# Tuning an antibody Fv against a YlxP-like protein

The target is a YlxP-like protein from the Terrabacteria group: MIIGSCTIHLHIATAQSLKEKRQVLRSLIARIRNEFNVSVAEIDDQDRWQSARLGVAVVATDRVHAQRQLESVVHFIERQRPDCPLLTYEIEML

The starting Fv, with its heavy chain (HC) and light chain (LC) each numbered sequentially: VH: QVQLVQSGAEVKKPGASVKVSCKASGYDFTDPSLNWVRQAPRQGLEWMGMINADVGDTRYAQKFKDRVTMTRDTSTSTVYMELSSLRSEDTAVYYCARRGLEDFDNRGFEYWGQGTLVTVSS VL: DIVMTQTPLSLSVTPGQPASISCRSSESFDDDDDGDNVYWYLHKPGQPPQLLIYLNSKRASGVPDRFSGSGSGTDFTLKISRVEAEDVGVYYCMQYPNRRATFGGGTKVEIK

Predicted complex (target, then binder):
Amino acid sequence: MIIGSCTIHLHIATAQSLKEKRQVLRSLIARIRNEFNVSVAEIDDQDRWQSARLGVAVVATDRVHAQRQLESVVHFIERQRPDCPLLTYEIEML
Amino acid sequence: QVQLVQSGAEVKKPGASVKVSCKASGYDFTDPSLNWVRQAPRQGLEWMGMINADVGDTRYAQKFKDRVTMTRDTSTSTVYMELSSLRSEDTAVYYCARRGLEDFDNRGFEYWGQGTLVTVSS
Amino acid sequence: DIVMTQTPLSLSVTPGQPASISCRSSESFDDDDDGDNVYWYLHKPGQPPQLLIYLNSKRASGVPDRFSGSGSGTDFTLKISRVEAEDVGVYYCMQYPNRRATFGGGTKVEIK
């Protein structure tokens, strides 16, 4: 059993309040959950308007599958929300 | 422009299998999942399952989970739905469908293939 | 599994009159999930299904404003303010939580 994790740091350039940030994140998280078999949540920066840190986790039978899943989520965010620049991401196998 | 082009009609005998193709164009094939929906004569729409074309993961409706297999070939931008152990009630038009691309909202199934008639008869 | 129950099973409507179609879900989802959202489709003979309404109340591109959707929780409604001849077909509601879609049984709309 392999557990892959990915931490993702996003800039929410358009948010002018915590409410606007939360609306963006709810939409993004819902889309990720509807496209991928992963667990996703906001893991830090909950009090920041224009900064969001997401955690993504996947259970897989091998490292290659876990890596592909997590990379696919990252690429999905980049394609679907270019207005929320992906500043960094880190993938770790556990 | 998004297009989903399906393989042609098929006639099968009970107990056989059918594999329907759906070739996608007009968008990045690694962009979200494709879904399969069928309609038997005088019946409603019935969702069969989905495949994430980028990673290959699937989720199947309970009714079909033991008989359906969905795969993809990223080199040809094509997904496949194979239904085995066919019976007469599997006679239906089979559609591939995907959600809309124009904004981030979950738009439901905005793009549909033309449909593939599968007839199962002895 | 979710069951989506549509009523009525069929409608026969005089042109220009309103129509209302109900859809009831067997389950309600948690407040922090988009799973309560409903989608409406029109399926005309010889054509693929056409998306009309998404996320309960938003009209898909090119859909006339005589179509409107509403509802929350387990109860949802599609309204057609003035039925026209081109609106004939079978209407379906759908929910799509957690990568699993469920269609309602359908409501056939005909012109008198």

Every structure and binding outcome here comes from computation rather than experiment.

## Trial 1: LC A60L

Once LC A60L is made, the predicted interaction with the target is essentially preserved. Neither alanine nor leucine holds a steady contact from this CDR-L2 position. The starting design remains the reference, the best design so far, on which each trial builds.

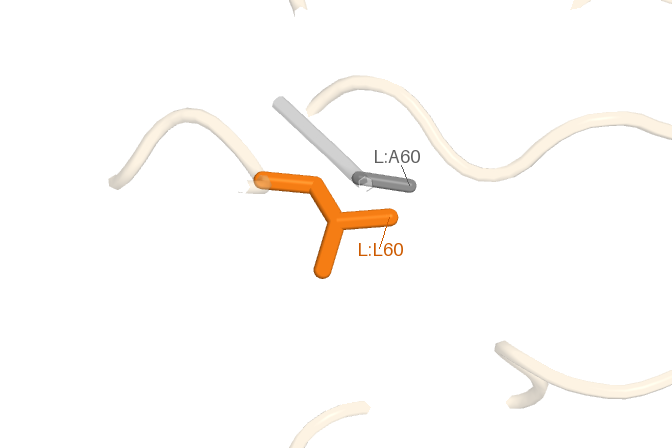
LC A60L, with the old side chain in gray and the new one in orange; target residues, blue in other close-ups, are too distant to appear. Each close-up shows one of several predicted models, with close polar atoms joined by dashes; only those that persist from model to model count as bonds in the text.

## Trial 2: HC N106E

After HC N106E, the modelled interface is less stable than the reference's. The CDR-H3 asparagine only grazes target R31 and N34, whereas glutamate forms a salt bridge with R31. Elsewhere, HC P32 and LC R99 stop resting against target E35, which may outweigh the new charge pair.

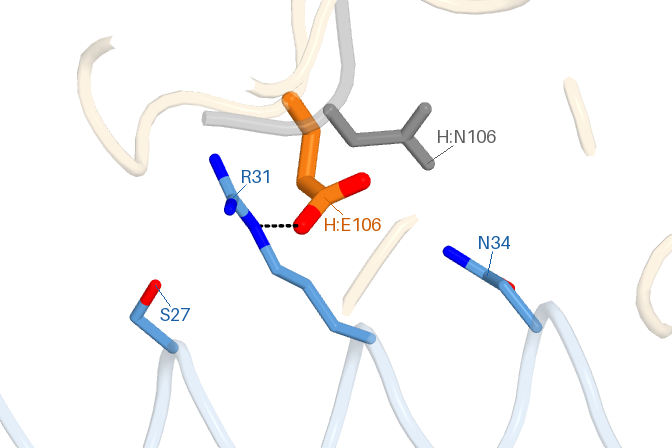
HC N106E beside target S27, R31 and N34.

## Trial 3: HC D57L/LC D34I/LC N98D

In the model, HC D57L/LC D34I/LC N98D makes the binder less sticky. HC L57 trades a hydrogen bond to target Q69 for packing against F36 and N37. LC I34 gives up a salt bridge with target R26, while LC D98 keeps the backbone hydrogen bond to target N34. Losing two polar links may be the cost, but no single swap can be blamed.

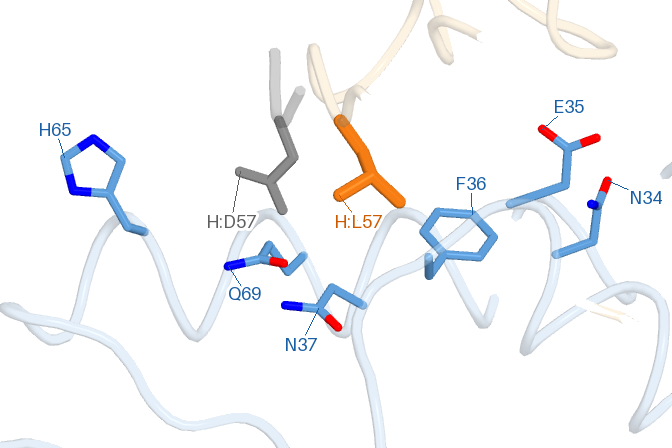
HC D57L beside target N34, E35, F36, N37, H65 and Q69.

## Trial 4: HC N52K

The binder with HC N52K is a far weaker predicted hit than the reference. The CDR-H2 asparagine hydrogen-bonds to the backbone of target E35, a short link that a long, charged lysine may be unable to reproduce. The variant cannot be placed reliably on the target, so there are no new contacts to confirm this.

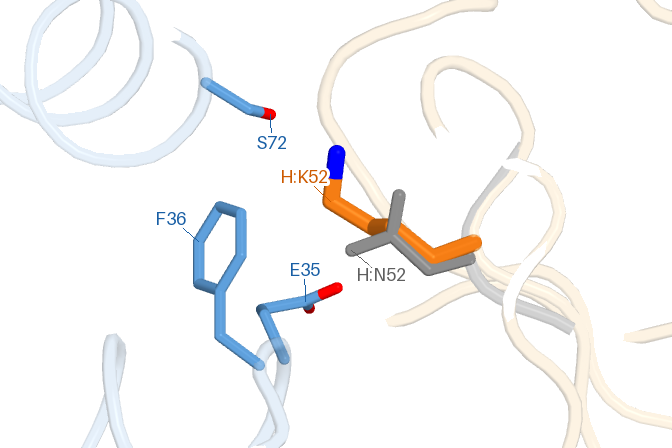
HC N52K beside target E35, F36 and S72.

## Trial 5: LC P97V

With LC P97V, predicted binding comes out stronger than for the reference. Both proline and valine merely brush target N34, so the benefit is probably indirect: removing the proline ring may let CDR-L3 settle differently. Neighboring LC Y96 now lies against target N34, and HC D31 exchanges its hydrogen bond to target Q80 for a salt bridge with R31. The swap joins the reference.

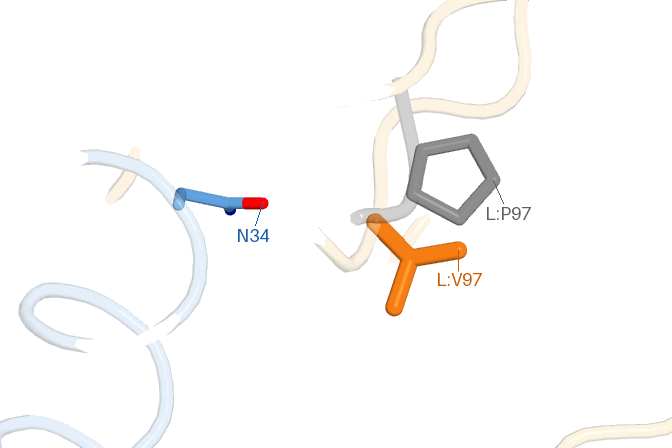
LC P97V beside target N34.

## Trial 6: HC D28N/HC T30Q/HC F104L

Against the reference, HC D28N/HC T30Q/HC F104L is expected to tie on binding. In CDR-H1, HC N28 and Q30 only skim target R79, and the threonine's hydrogen bonds to target Q80 vanish. In CDR-H3, leucine still meets target S27, L28 and R81 but loses R31 and Q80. New links from HC D31 to target R79 and Q80 may compensate. None of these swaps is kept.

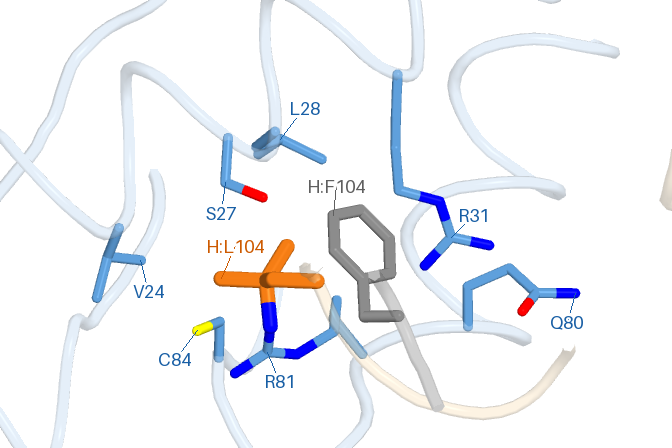
HC F104L beside target V24, S27, L28, R31, Q80, R81 and C84.

## Trial 7: LC R99P

Once LC R99P is made, the predicted interaction is severely undermined. This CDR-L3 arginine stretches along target N34 through N37, hydrogen-bonding to N34 with its backbone and N37 with its side chain. Proline, lacking both the reach and a backbone NH, holds none of this, and LC N98 also loses its bond to target N34. New hydrogen bonds from HC R59 to the target backbone evidently fall short.

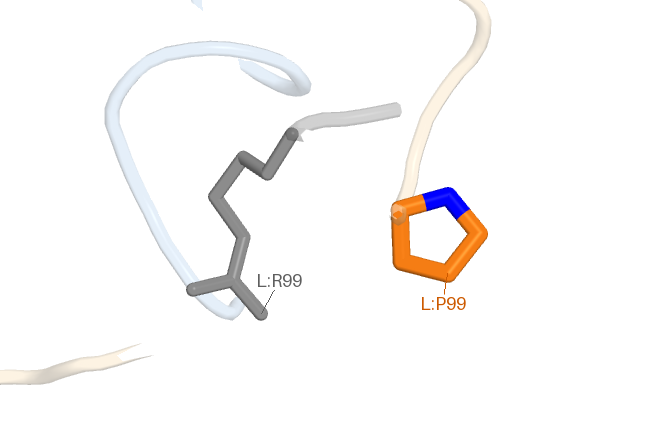
LC R99P, with the old binder overlaid on the new pose and no target residue near enough to draw.

## Trial 8: LC R99N

The modelled interface after LC R99N is far less stable. Asparagine touches target N34 and hydrogen-bonds to the backbone of R33, but no longer covers E35 through N37. HC F104 also loses packing against target S27, L28 and R31. Together with the proline result, this suggests that arginine's length matters and polarity alone cannot replace it.

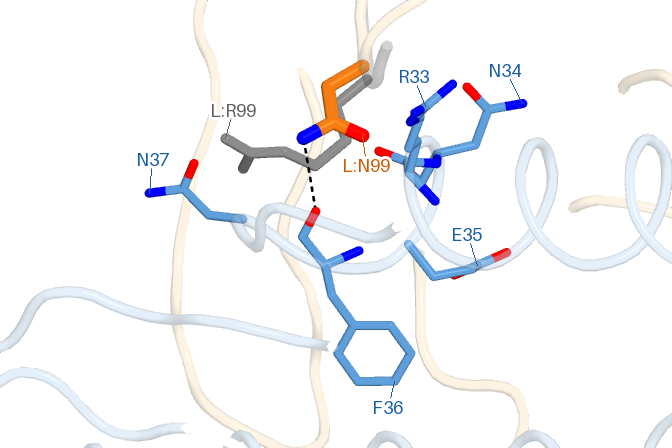
LC R99N beside target R33, N34, E35, F36 and N37.

## Trial 9: HC P32Y

HC P32Y is predicted to leave the binder less sticky. The CDR-H1 proline sits against target F76, while tyrosine loses that contact and only grazes E35 and Q80. The large ring may fit this spot poorly.

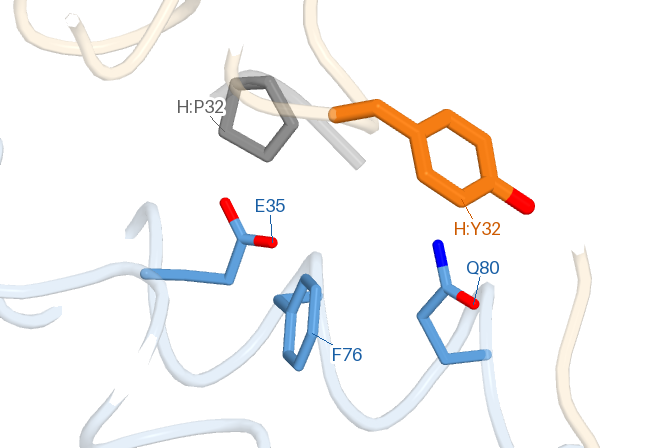
HC P32Y beside target E35, F76 and Q80.

## Trial 10: HC P32G

The binder with HC P32G is predicted to be a comparable hit to the reference. Glycine barely reaches target E35 and F76, but LC D33 gains a salt bridge with target R26. The position seems to tolerate shrinking better than growing. The reference keeps its proline.

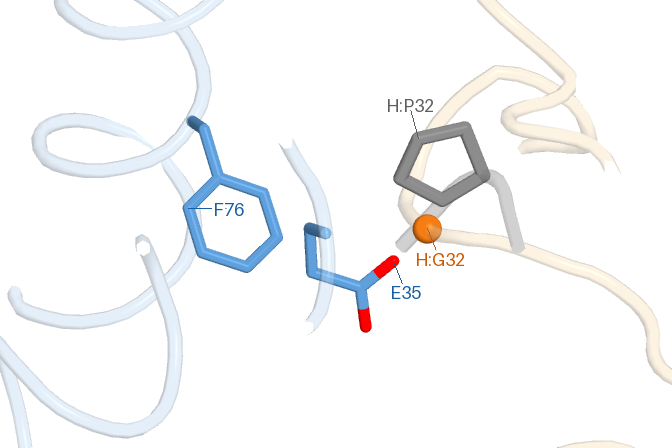
HC P32G beside target E35 and F76.

## Trial 11: HC R107E

With HC R107E, computed binding comes out stronger. The CDR-H3 arginine has no lasting target contact, whereas glutamate forms a salt bridge with target R31 and both hydrogen-bonds to and packs against N34. Reversing the charge probably suits the nearby positive R31 enough to offset sitting close to the target's negative E35. This swap is carried forward alongside LC P97V.

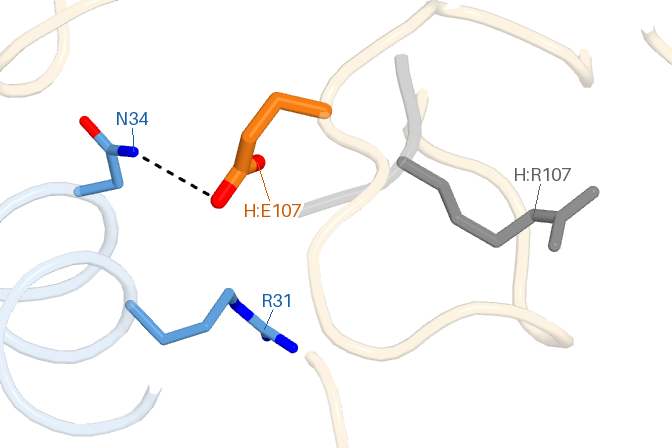
HC R107E beside target R31 and N34.

## Trial 12: HC V55I

Against the reference, HC V55I likely ties on predicted binding. The slightly larger CDR-H2 side chain keeps its contact with target Q69 and adds F36, while HC F104 slips off target S27. The extra packing brings no clear benefit, so valine stays.

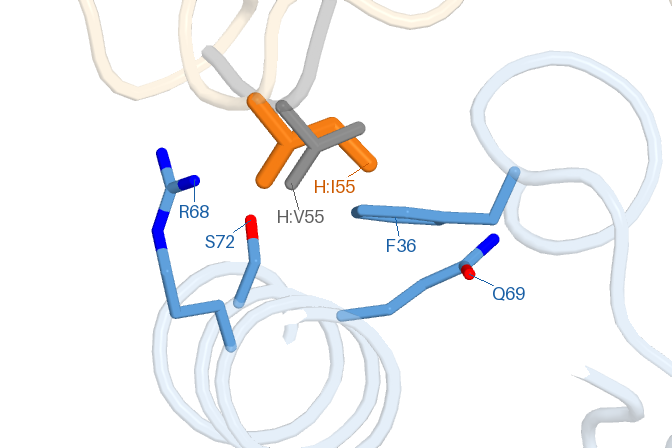
HC V55I beside target F36, R68, Q69 and S72.

## Trial 13: LC G35D

Once LC G35D is made, the modelled interaction stays much as it was. Neither residue engages the target steadily from this CDR-L1 position, so the added charge has no partner there. The reference is unchanged.

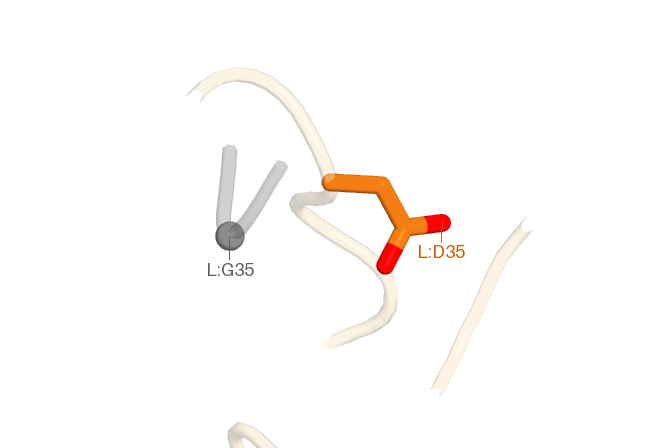
LC G35D, with no target residue close enough to draw.

## Trial 14: LC V97S

The predicted interface after LC V97S is about as stable as before. Serine brushes target N34 just as valine does, and no other contact changes. This fits the idea that the earlier gain comes from removing proline. Valine is retained.

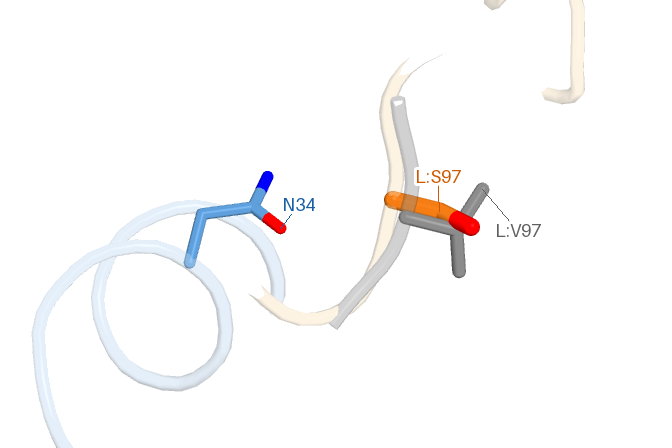
LC V97S beside target N34.

## Trial 15: HC D105E/LC N37P/LC Y96R

In the model, HC D105E/LC N37P/LC Y96R makes the binder stickier. HC E105, one carbon longer than aspartate, keeps the hydrogen bond to target S27 and adds a salt bridge with R31. LC R96 replaces tyrosine's packing against target N34 with a salt bridge to E35. LC position 37 has no steady contact before or after. The two charge pairs are a plausible explanation, though no swap is tested alone. All three enter the reference.

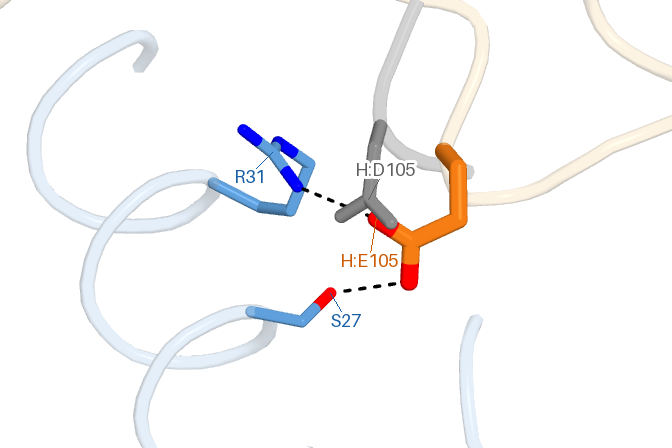
HC D105E beside target S27 and R31.

## Trial 16: HC D57S

The binder with HC D57S is a weaker predicted hit, and the swap is dropped. The shorter serine loses aspartate's hydrogen bond to target Q69 and only skims target N37. The salt bridges from HC E105 and LC R96 disappear too, hinting that this CDR-H2 contact helps position the wider interface.

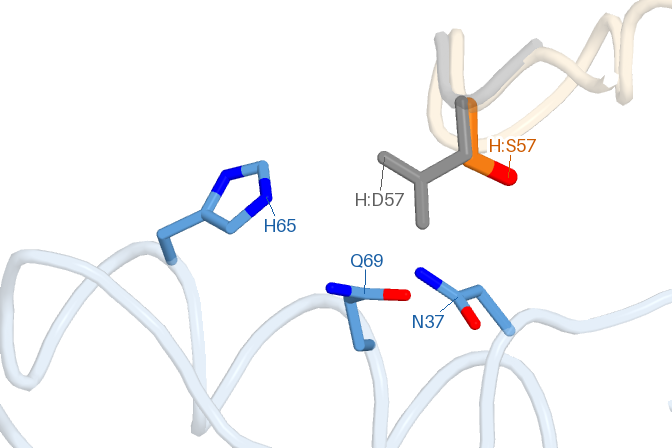
HC D57S beside target N37, H65 and Q69.

## The final design

The best design comes from trial 15 and carries HC D105E/HC R107E/LC N37P/LC Y96R/LC P97V. Its predicted binding is far better than the starting design's, and its interface is modelled with confidence.

Its sequence: VH: QVQLVQSGAEVKKPGASVKVSCKASGYDFTDPSLNWVRQAPRQGLEWMGMINADVGDTRYAQKFKDRVTMTRDTSTSTVYMELSSLRSEDTAVYYCARRGLEDFENEGFEYWGQGTLVTVSS VL: DIVMTQTPLSLSVTPGQPASISCRSSESFDDDDDGDPVYWYLHKPGQPPQLLIYLNSKRASGVPDRFSGSGSGTDFTLKISRVEAEDVGVYYCMQRVNRRATFGGGTKVEIK

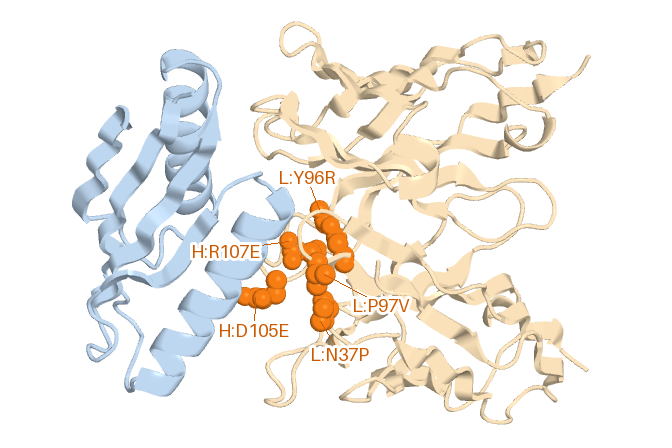
The final complex, with the target in pale blue, the binder in pale orange and the side chains that differ from the start as orange spheres.

## What this target wants from a binder

The predictions favor well-placed complementary charges along the target helix bearing R31, N34 and E35. Glutamates at HC 105 and 107 pair with target R31, and arginine at LC 96 pairs with target E35, although only HC E107 shows its benefit in isolation. Placement matters, since glutamate at HC 106 also reaches R31 yet fares worse.

The models also favor a long arginine at LC 99 lying across target N34 through N37, a compact asparagine at HC 52 for the target's E35 backbone, and aspartate at HC 57 for target Q69. HC 32 does best with a small residue near target F76. HC 104 supplies hydrophobic packing against target L28 and R81, where leucine may serve in place of phenylalanine.

The predictions argue most strongly against shortening LC R99 or putting lysine at HC 52, and also against a bulky ring at HC 32 or proline at LC 97. Swaps at LC 35 and 60, away from the target, make little predicted difference.